# Reading a nanobody's interface with a phasin domain protein

The starting design is a 123-residue nanobody set against a phasin domain-containing protein from an unclassified Ensifer. The target sequence may be just one domain of that protein. Every structure and binding outcome here comes from computation, not experiment.

Target: MYWAAYSTFLLQETACPELVQKVGARYFTEWKAELLKDAEHDGYSRNQVVSMGTMGFDEMRPKLGDEANRTKFCADAATSQP

Starting nanobody: QVQLVESGGGLAQAGGSLRLSCAASGRTYLIQSSAWFRQPPGKEREFVAAGLKLFGDTYYADSVKGRFTISRDNAKNTVYLQMNSLKPEDTAVYYCAASGSWEALLEEEFDYWGQGTQVTVSS

A model of the two together, with the target as the first chain:
Amino acid sequence: MYWAAYSTFLLQETACPELVQKVGARYFTEWKAELLKDAEHDGYSRNQVVSMGTMGFDEMRPKLGDEANRTKFCADAATSQP
Amino acid sequence: QVQLVESGGGLAQAGGSLRLSCAASGRTYLIQSSAWFRQPPGKEREFVAAGLKLFGDTYYADSVKGRFTISRDNAKNTVYLQMNSLKPEDTAVYYCAASGSWEALLEEEFDYWGQGTQVTVSS
């Protein structure tokens, strides 16, 4: 689902400061833009993907308040970089 | 779109080990959950193992707990199933599956499927 991937980028960008420092904030802006372009080409509304992605981000963000969860999430994200 | 390709299947003796691989390509950023299913001869396809990306949670069918391990190598976009202490009843076509949903466990929740790889365990 495009919206879940959008949520994941938002979570990485907001919860993983070491990742953001490594790849730069522009990385997330560019990947979210590419994701939305891909979704539009596949017939999904950009506005719906952003809306649902923001809702998913809000739902999952509290779980990253647990330091163990945040550490696992950010470590995994760091190994997913190109 | 996401493409999945399994490898590593083949013949094993009871008590032996095999490691299956599932290489993902395409828009791999869509993948939030990965799983292995298997279809024994003449039976319905059944759940084997799942791994969720967000917090690394893993789930196993009771019949494989303690013997099989699902893992992931993000740099290679590859998911593995390490199968130890193999039994004749593990004989099946093994399928890799991936979902764009964070908590997919049921067969219908998986959006992408590989072609399957045969595993045969002889006594």

Numbering runs sequentially along each chain rather than following an antibody scheme. The binder's CDR1 meets target Y2, T8, W31, L35 and the acidic D38 and D42. CDR2 covers a largely hydrophobic patch that includes target M60, L64 and F73, while CDR3 lays W102 against target A4, S7 and M60. Framework residues R72 and N74 both reach target D76.

Each step edits the binder and is compared with the baseline, the best design so far. The baseline changes only when a step beats it.

## Across the three binding loops

What is the expected binding outcome of G100L? Probably diminished binding. In CDR3, glycine only grazes target M1 and A4, whereas leucine packs against M1. That added contact does not explain the decline, though the bulk may fit poorly here.

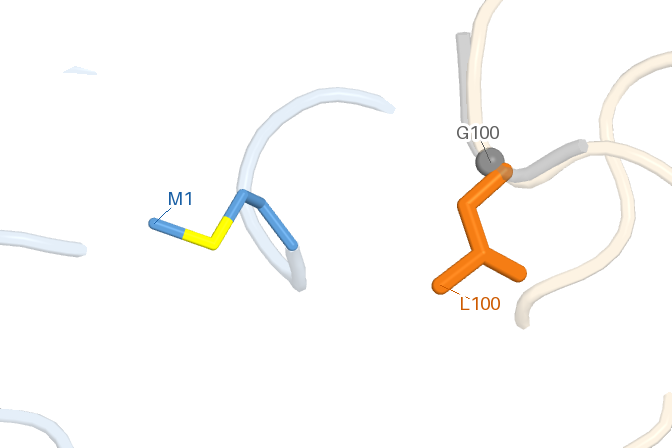
G100L beside target M1, with the old side chain in gray, the new one in orange and target residues in blue. Dashes in these pictures mark polar contacts in a single prediction; the description keeps to bonds found in a majority of the models.

Plainly put, is L54Q predicted to help or harm binding? To harm it. This CDR2 leucine rests on target M60 and F73, and glutamine keeps only M60. Binder N74 also loses hydrogen bonds to target D76 and S80. A polar amide likely suits this greasy patch poorly.

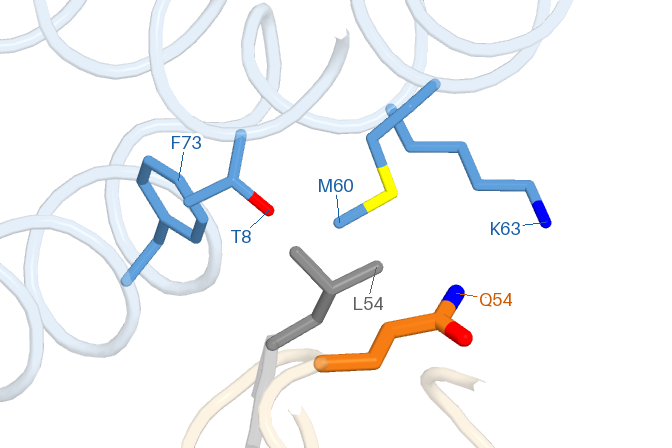
L54Q with target T8, M60, K63 and F73.

Would passing over R27K+E103I mean missing a better binder? No, predicted binding declines. In CDR1, arginine forms salt bridges with target D38 and D42, while lysine bridges only to D42. In CDR3, position 103 goes from brushing target K63 to no steady contact. The lost bridge may matter, but neither edit is tested alone.

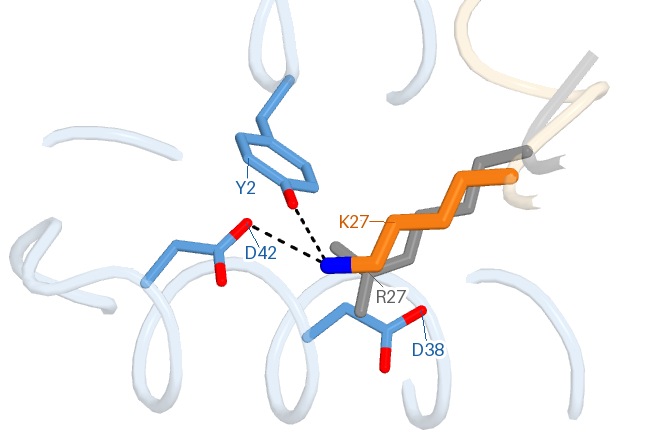
R27K with target Y2, D38 and D42.

Does Y29R leave the predicted affinity intact? No, it drops sharply. The CDR1 tyrosine packs against target A5, W31 and L35 and hydrogen-bonds to D38. Arginine keeps only W31 of these and turns to target Y27 and E34. Its new salt bridge with E34 apparently cannot replace a well-seated ring.

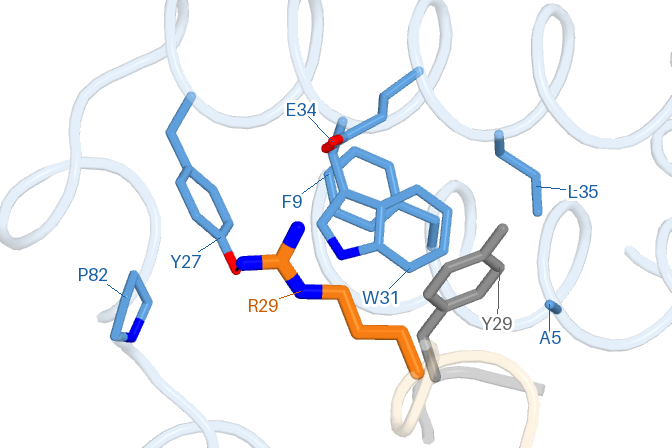
Y29R with target A5, Y27, W31, E34 and L35.

## CDR2 and the patch around target F73

Imagine a version that differs from the baseline only by F55I+S101A. How would its affinity compare? It is predicted to be lower. Phenylalanine spans target K63, L64, N69 and F73, but isoleucine reaches only N69. CDR3 position 101 skims target M1 either way. Thinner coverage of the patch is a plausible cause, although the edits are not separated.

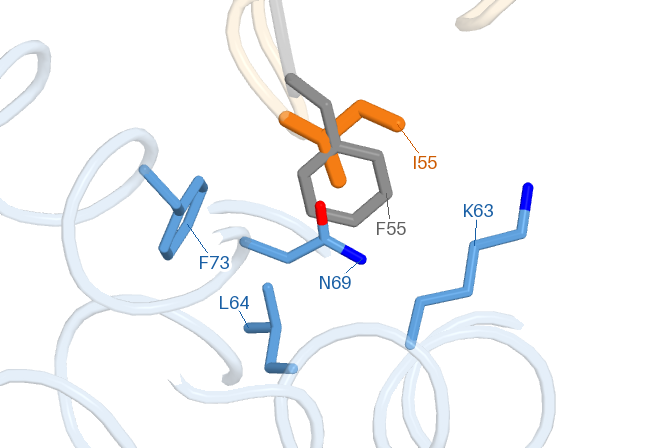
F55I with target K63, L64, N69 and F73.

Is the L54W variant modelled as stronger or weaker than the baseline? Neither; it is about equivalent. Tryptophan keeps target M60 and F73 and adds L11, while binder N74 loses hydrogen bonds to target T79 and S80. The gains and losses may cancel.

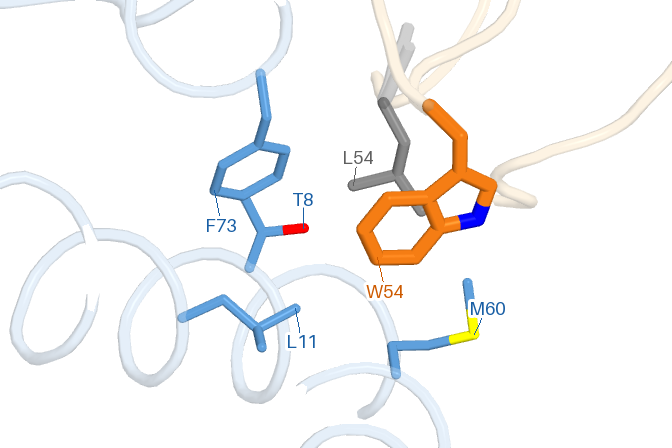
L54W with target T8, L11, M60 and F73.

What binding outcome is expected from F55D? Probably weaker binding. Aspartate forms a salt bridge with target K63 but gives up the ring's contacts with L64, N69 and F73. A charge pair seems a poor trade for that packing.

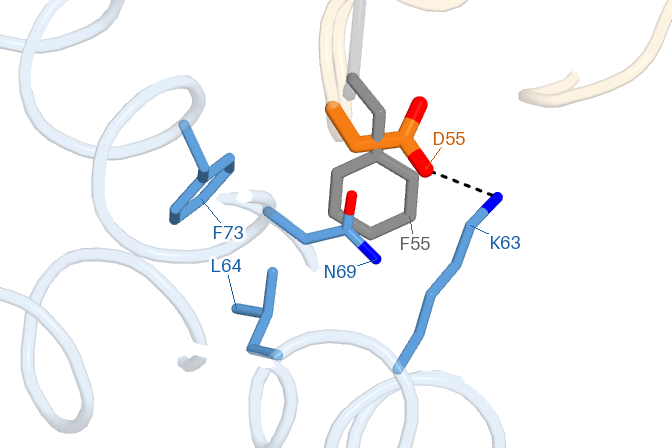
F55D with target K63, L64, N69 and F73.

Does L30F+F55N help or harm predicted binding? It harms it greatly. Binder L30, in CDR1, normally rests on target Y2, and F55 covers the patch. The variant cannot be placed on the target with confidence, so its contacts are unknown and neither edit can be singled out.

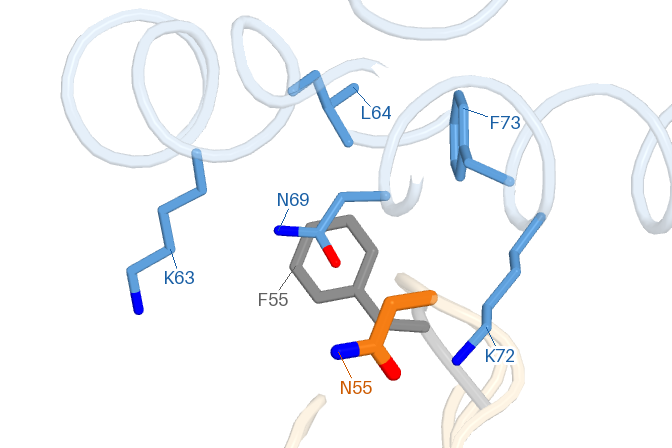
F55N with target K63, L64, N69, K72 and F73.

## The target's N-terminus and the CDR2 pair

Would leaving out G100S mean missing a better binder? Yes, it is predicted to bind better, and it becomes the baseline. Where glycine hardly makes contact, serine packs against target M1 and hydrogen-bonds to its backbone. Since leucine also packs there yet fares worse, the small size and the hydroxyl probably make the difference.

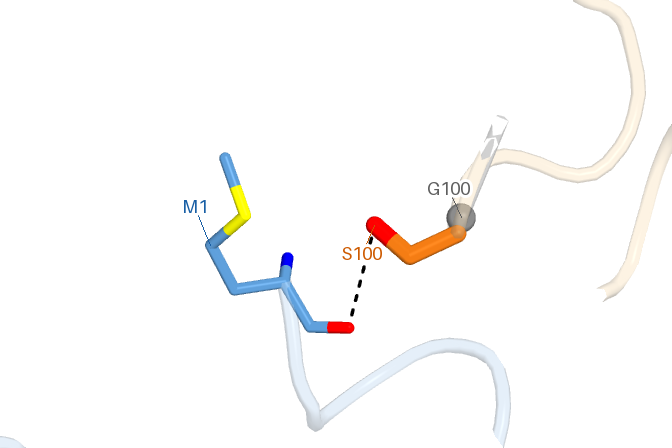
G100S beside target M1.

Is the computed affinity unchanged by L54F+F55L? No, it rises, and both edits join G100S in the baseline. F54 adds target K63 and L64 to the M60 and F73 that leucine touches, while L55 retreats to N69 alone. Binder A75 gains a backbone hydrogen bond with target T79, and W102 loses its bond to target T8. The ring may cover the patch better from position 54, but the credit belongs to the pair.

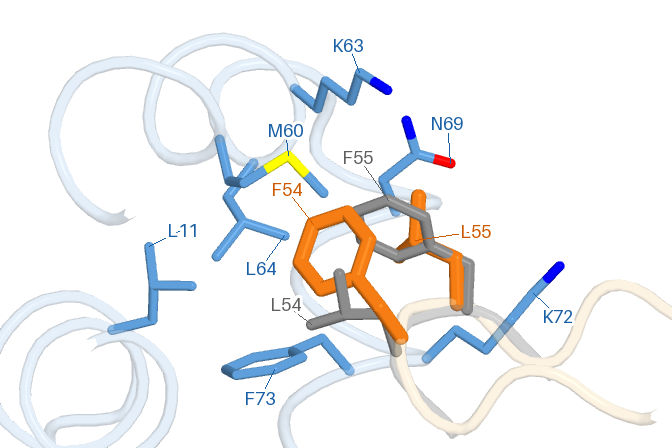
L54F+F55L with target M60, K63, L64, N69 and F73.

Suppose the only edit to this baseline is L55N. How would affinity compare? It is predicted to be far lower. Leucine packs against target N69, whereas the similarly sized asparagine merely brushes K72. Binder K53 loses a salt bridge with target D76, and the A75 backbone bond goes too. As with aspartate, polarity at 55 seems unwelcome.

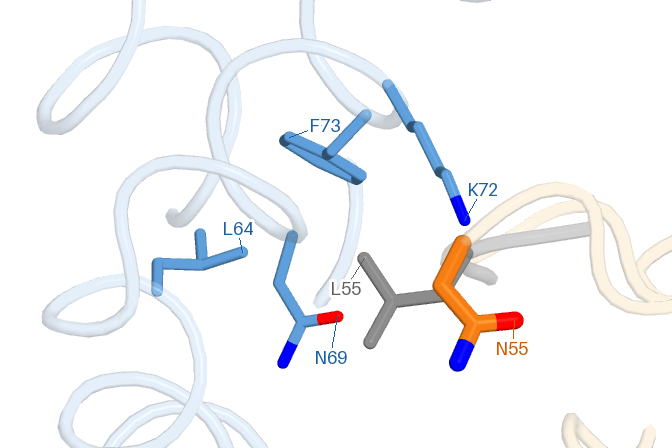
L55N with target L64, N69, K72 and F73.

## The aromatic contacts of CDR1 and CDR2

Is Y29L+S100G a stronger or a weaker predicted binder than the baseline? Much weaker. Tyrosine here touches target F9, W31 and L35 and hydrogen-bonds to D38, but leucine keeps only W31. Glycine gives up the bond to target M1. Undoing an earlier gain probably contributes, so the whole drop cannot be assigned to Y29L.

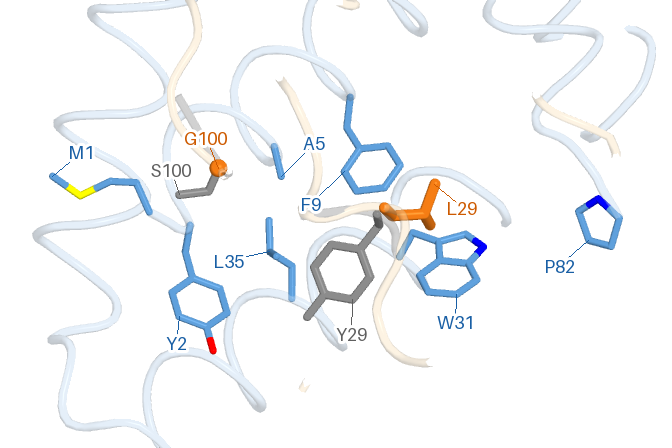
Y29L+S100G with target M1, F9, W31 and L35.

What is the expected outcome of F54W? Probably greatly diminished binding. Tryptophan keeps all of phenylalanine's partners and adds target L11, but binder K53 loses its bridge to target D76 and binder D111 leaves target M1. The larger ring may shift the fit. Tryptophan only matches leucine in the earlier design, so extra bulk brings no predicted gain in either setting.

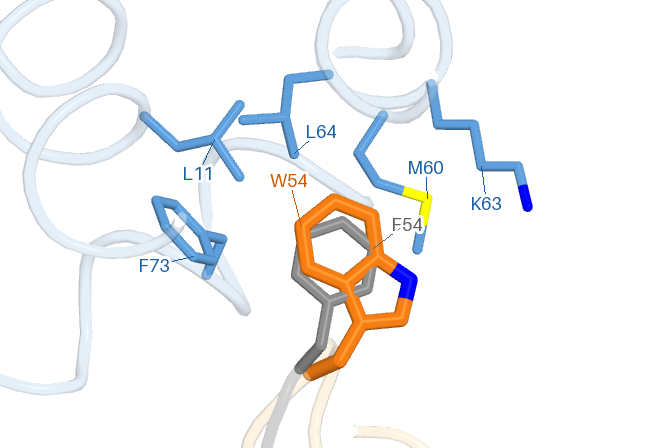
F54W with target L11, M60, K63, L64 and F73.

On the present baseline, is Y29R predicted to help or harm? To harm, and severely. Arginine retains target W31 but loses F9, L35 and the hydrogen bond to D38, with no E34 bridge this time. The same result in two backgrounds suggests that this site favors tyrosine's ring and hydroxyl over a flexible, charged chain.

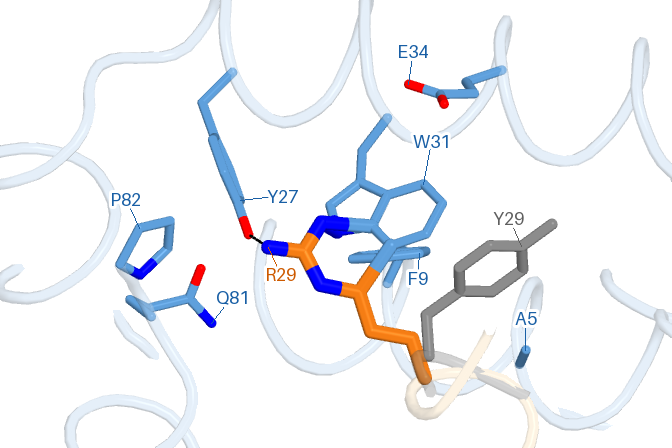
Y29R with target F9, Y27, W31 and E34.

## Around the target's first helix

Would skipping Q32H mean missing a better binder? Yes, predicted binding improves, and the edit is carried forward. This CDR1 glutamine packs against target A4 and hydrogen-bonds to T8. Histidine keeps both, adds A5 and bonds to the backbone of A4. Binder Y29 also trades target F9 for Y2 and A5. A compact polar ring seems well suited to these small helix residues.

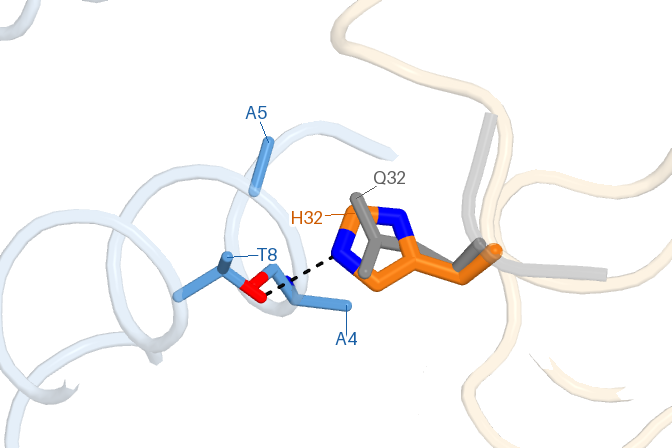
Q32H with target A4, A5 and T8.

Does S101E+W102I preserve the modelled affinity? No, it falls. Glutamate packs against target M1, which serine only skims. Isoleucine keeps tryptophan's contacts with target A4 and M60 but loses S7. Either the missing ring or the new charge could be responsible.

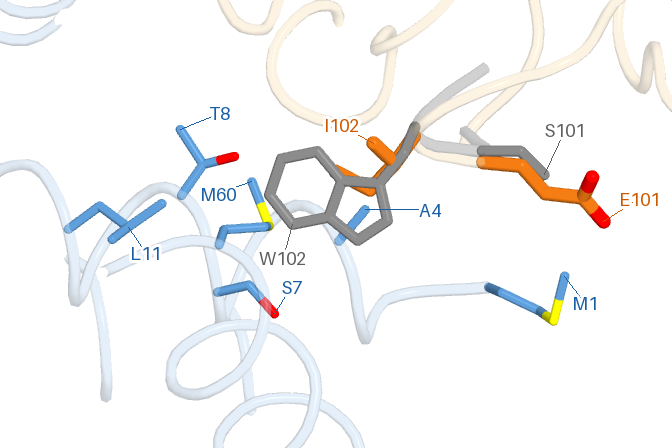
S101E+W102I with target M1, A4, S7 and M60.

Picture the baseline with L30Y alone. How would its affinity compare? It is predicted to be much lower. Tyrosine keeps leucine's contact with target Y2, adds L35 and hydrogen-bonds to D38. However, binder R27 loses its bonds to target Y2 and D42, and binder Y29 also leaves Y2. The bigger side chain appears to gain contacts at its neighbors' expense.

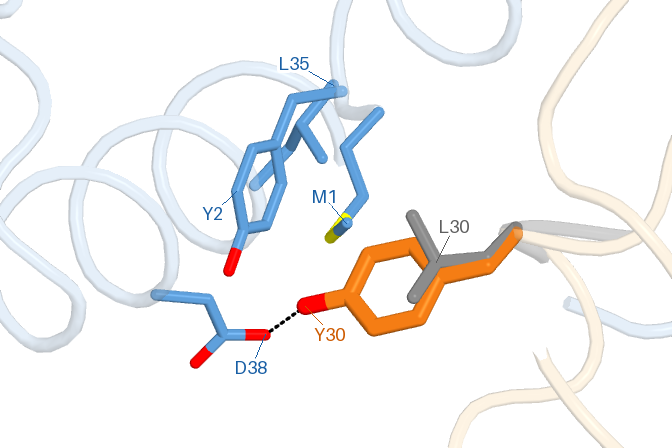
L30Y with target Y2, L35 and D38.

Which describes W102F in the predictions, stronger or weaker? Neither; it is about level, so tryptophan stays. Phenylalanine packs against the same target residues, A4, S7 and M60, which suggests that the smaller ring is enough.

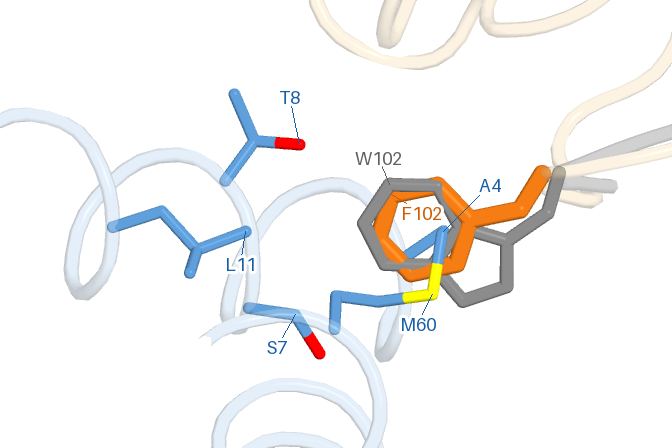
W102F with target A4, S7, T8 and M60.

## What this target wants from a binder

The best design carries Q32H+L54F+F55L+G100S. It is predicted to bind far better than the start, and its interface is modelled with confidence.

Final nanobody: QVQLVESGGGLAQAGGSLRLSCAASGRTYLIHSSAWFRQPPGKEREFVAAGLKFLGDTYYADSVKGRFTISRDNAKNTVYLQMNSLKPEDTAVYYCAASSSWEALLEEEFDYWGQGTQVTVSS

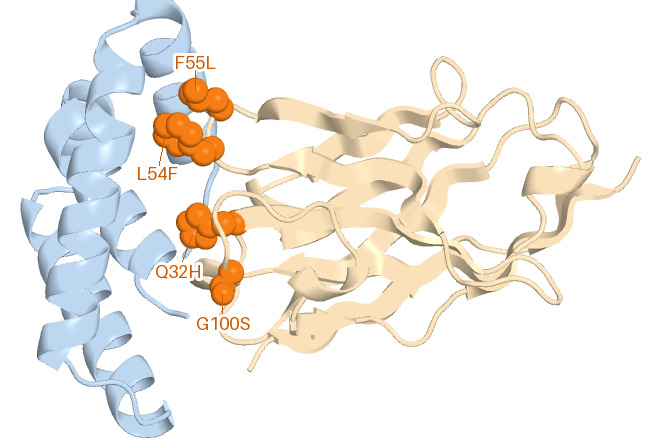
The final complex, with the target in pale blue, the binder in pale orange and the side chains that differ from the start as orange spheres.

In CDR1, the predictions favor tyrosine at 29 against target W31, L35 and D38, leucine at 30 on target Y2, and histidine at 32 along the first helix. Binder R27 bridges two target aspartates, though its value is never isolated. In CDR2, they favor phenylalanine at 54 on the hydrophobic patch, paired with leucine at 55. In CDR3, they favor a small hydrogen-bonding serine at 100 and accept either tryptophan or phenylalanine at 102. Binder K53, R72 and N74 hold target D76 in the final model but are never varied.

The predictions disfavor polar or charged side chains at 54 and 55, arginine at 29, and extra bulk such as tyrosine at 30, leucine at 100 or tryptophan in place of F54. A new contact is best judged together with what it costs the neighboring residues.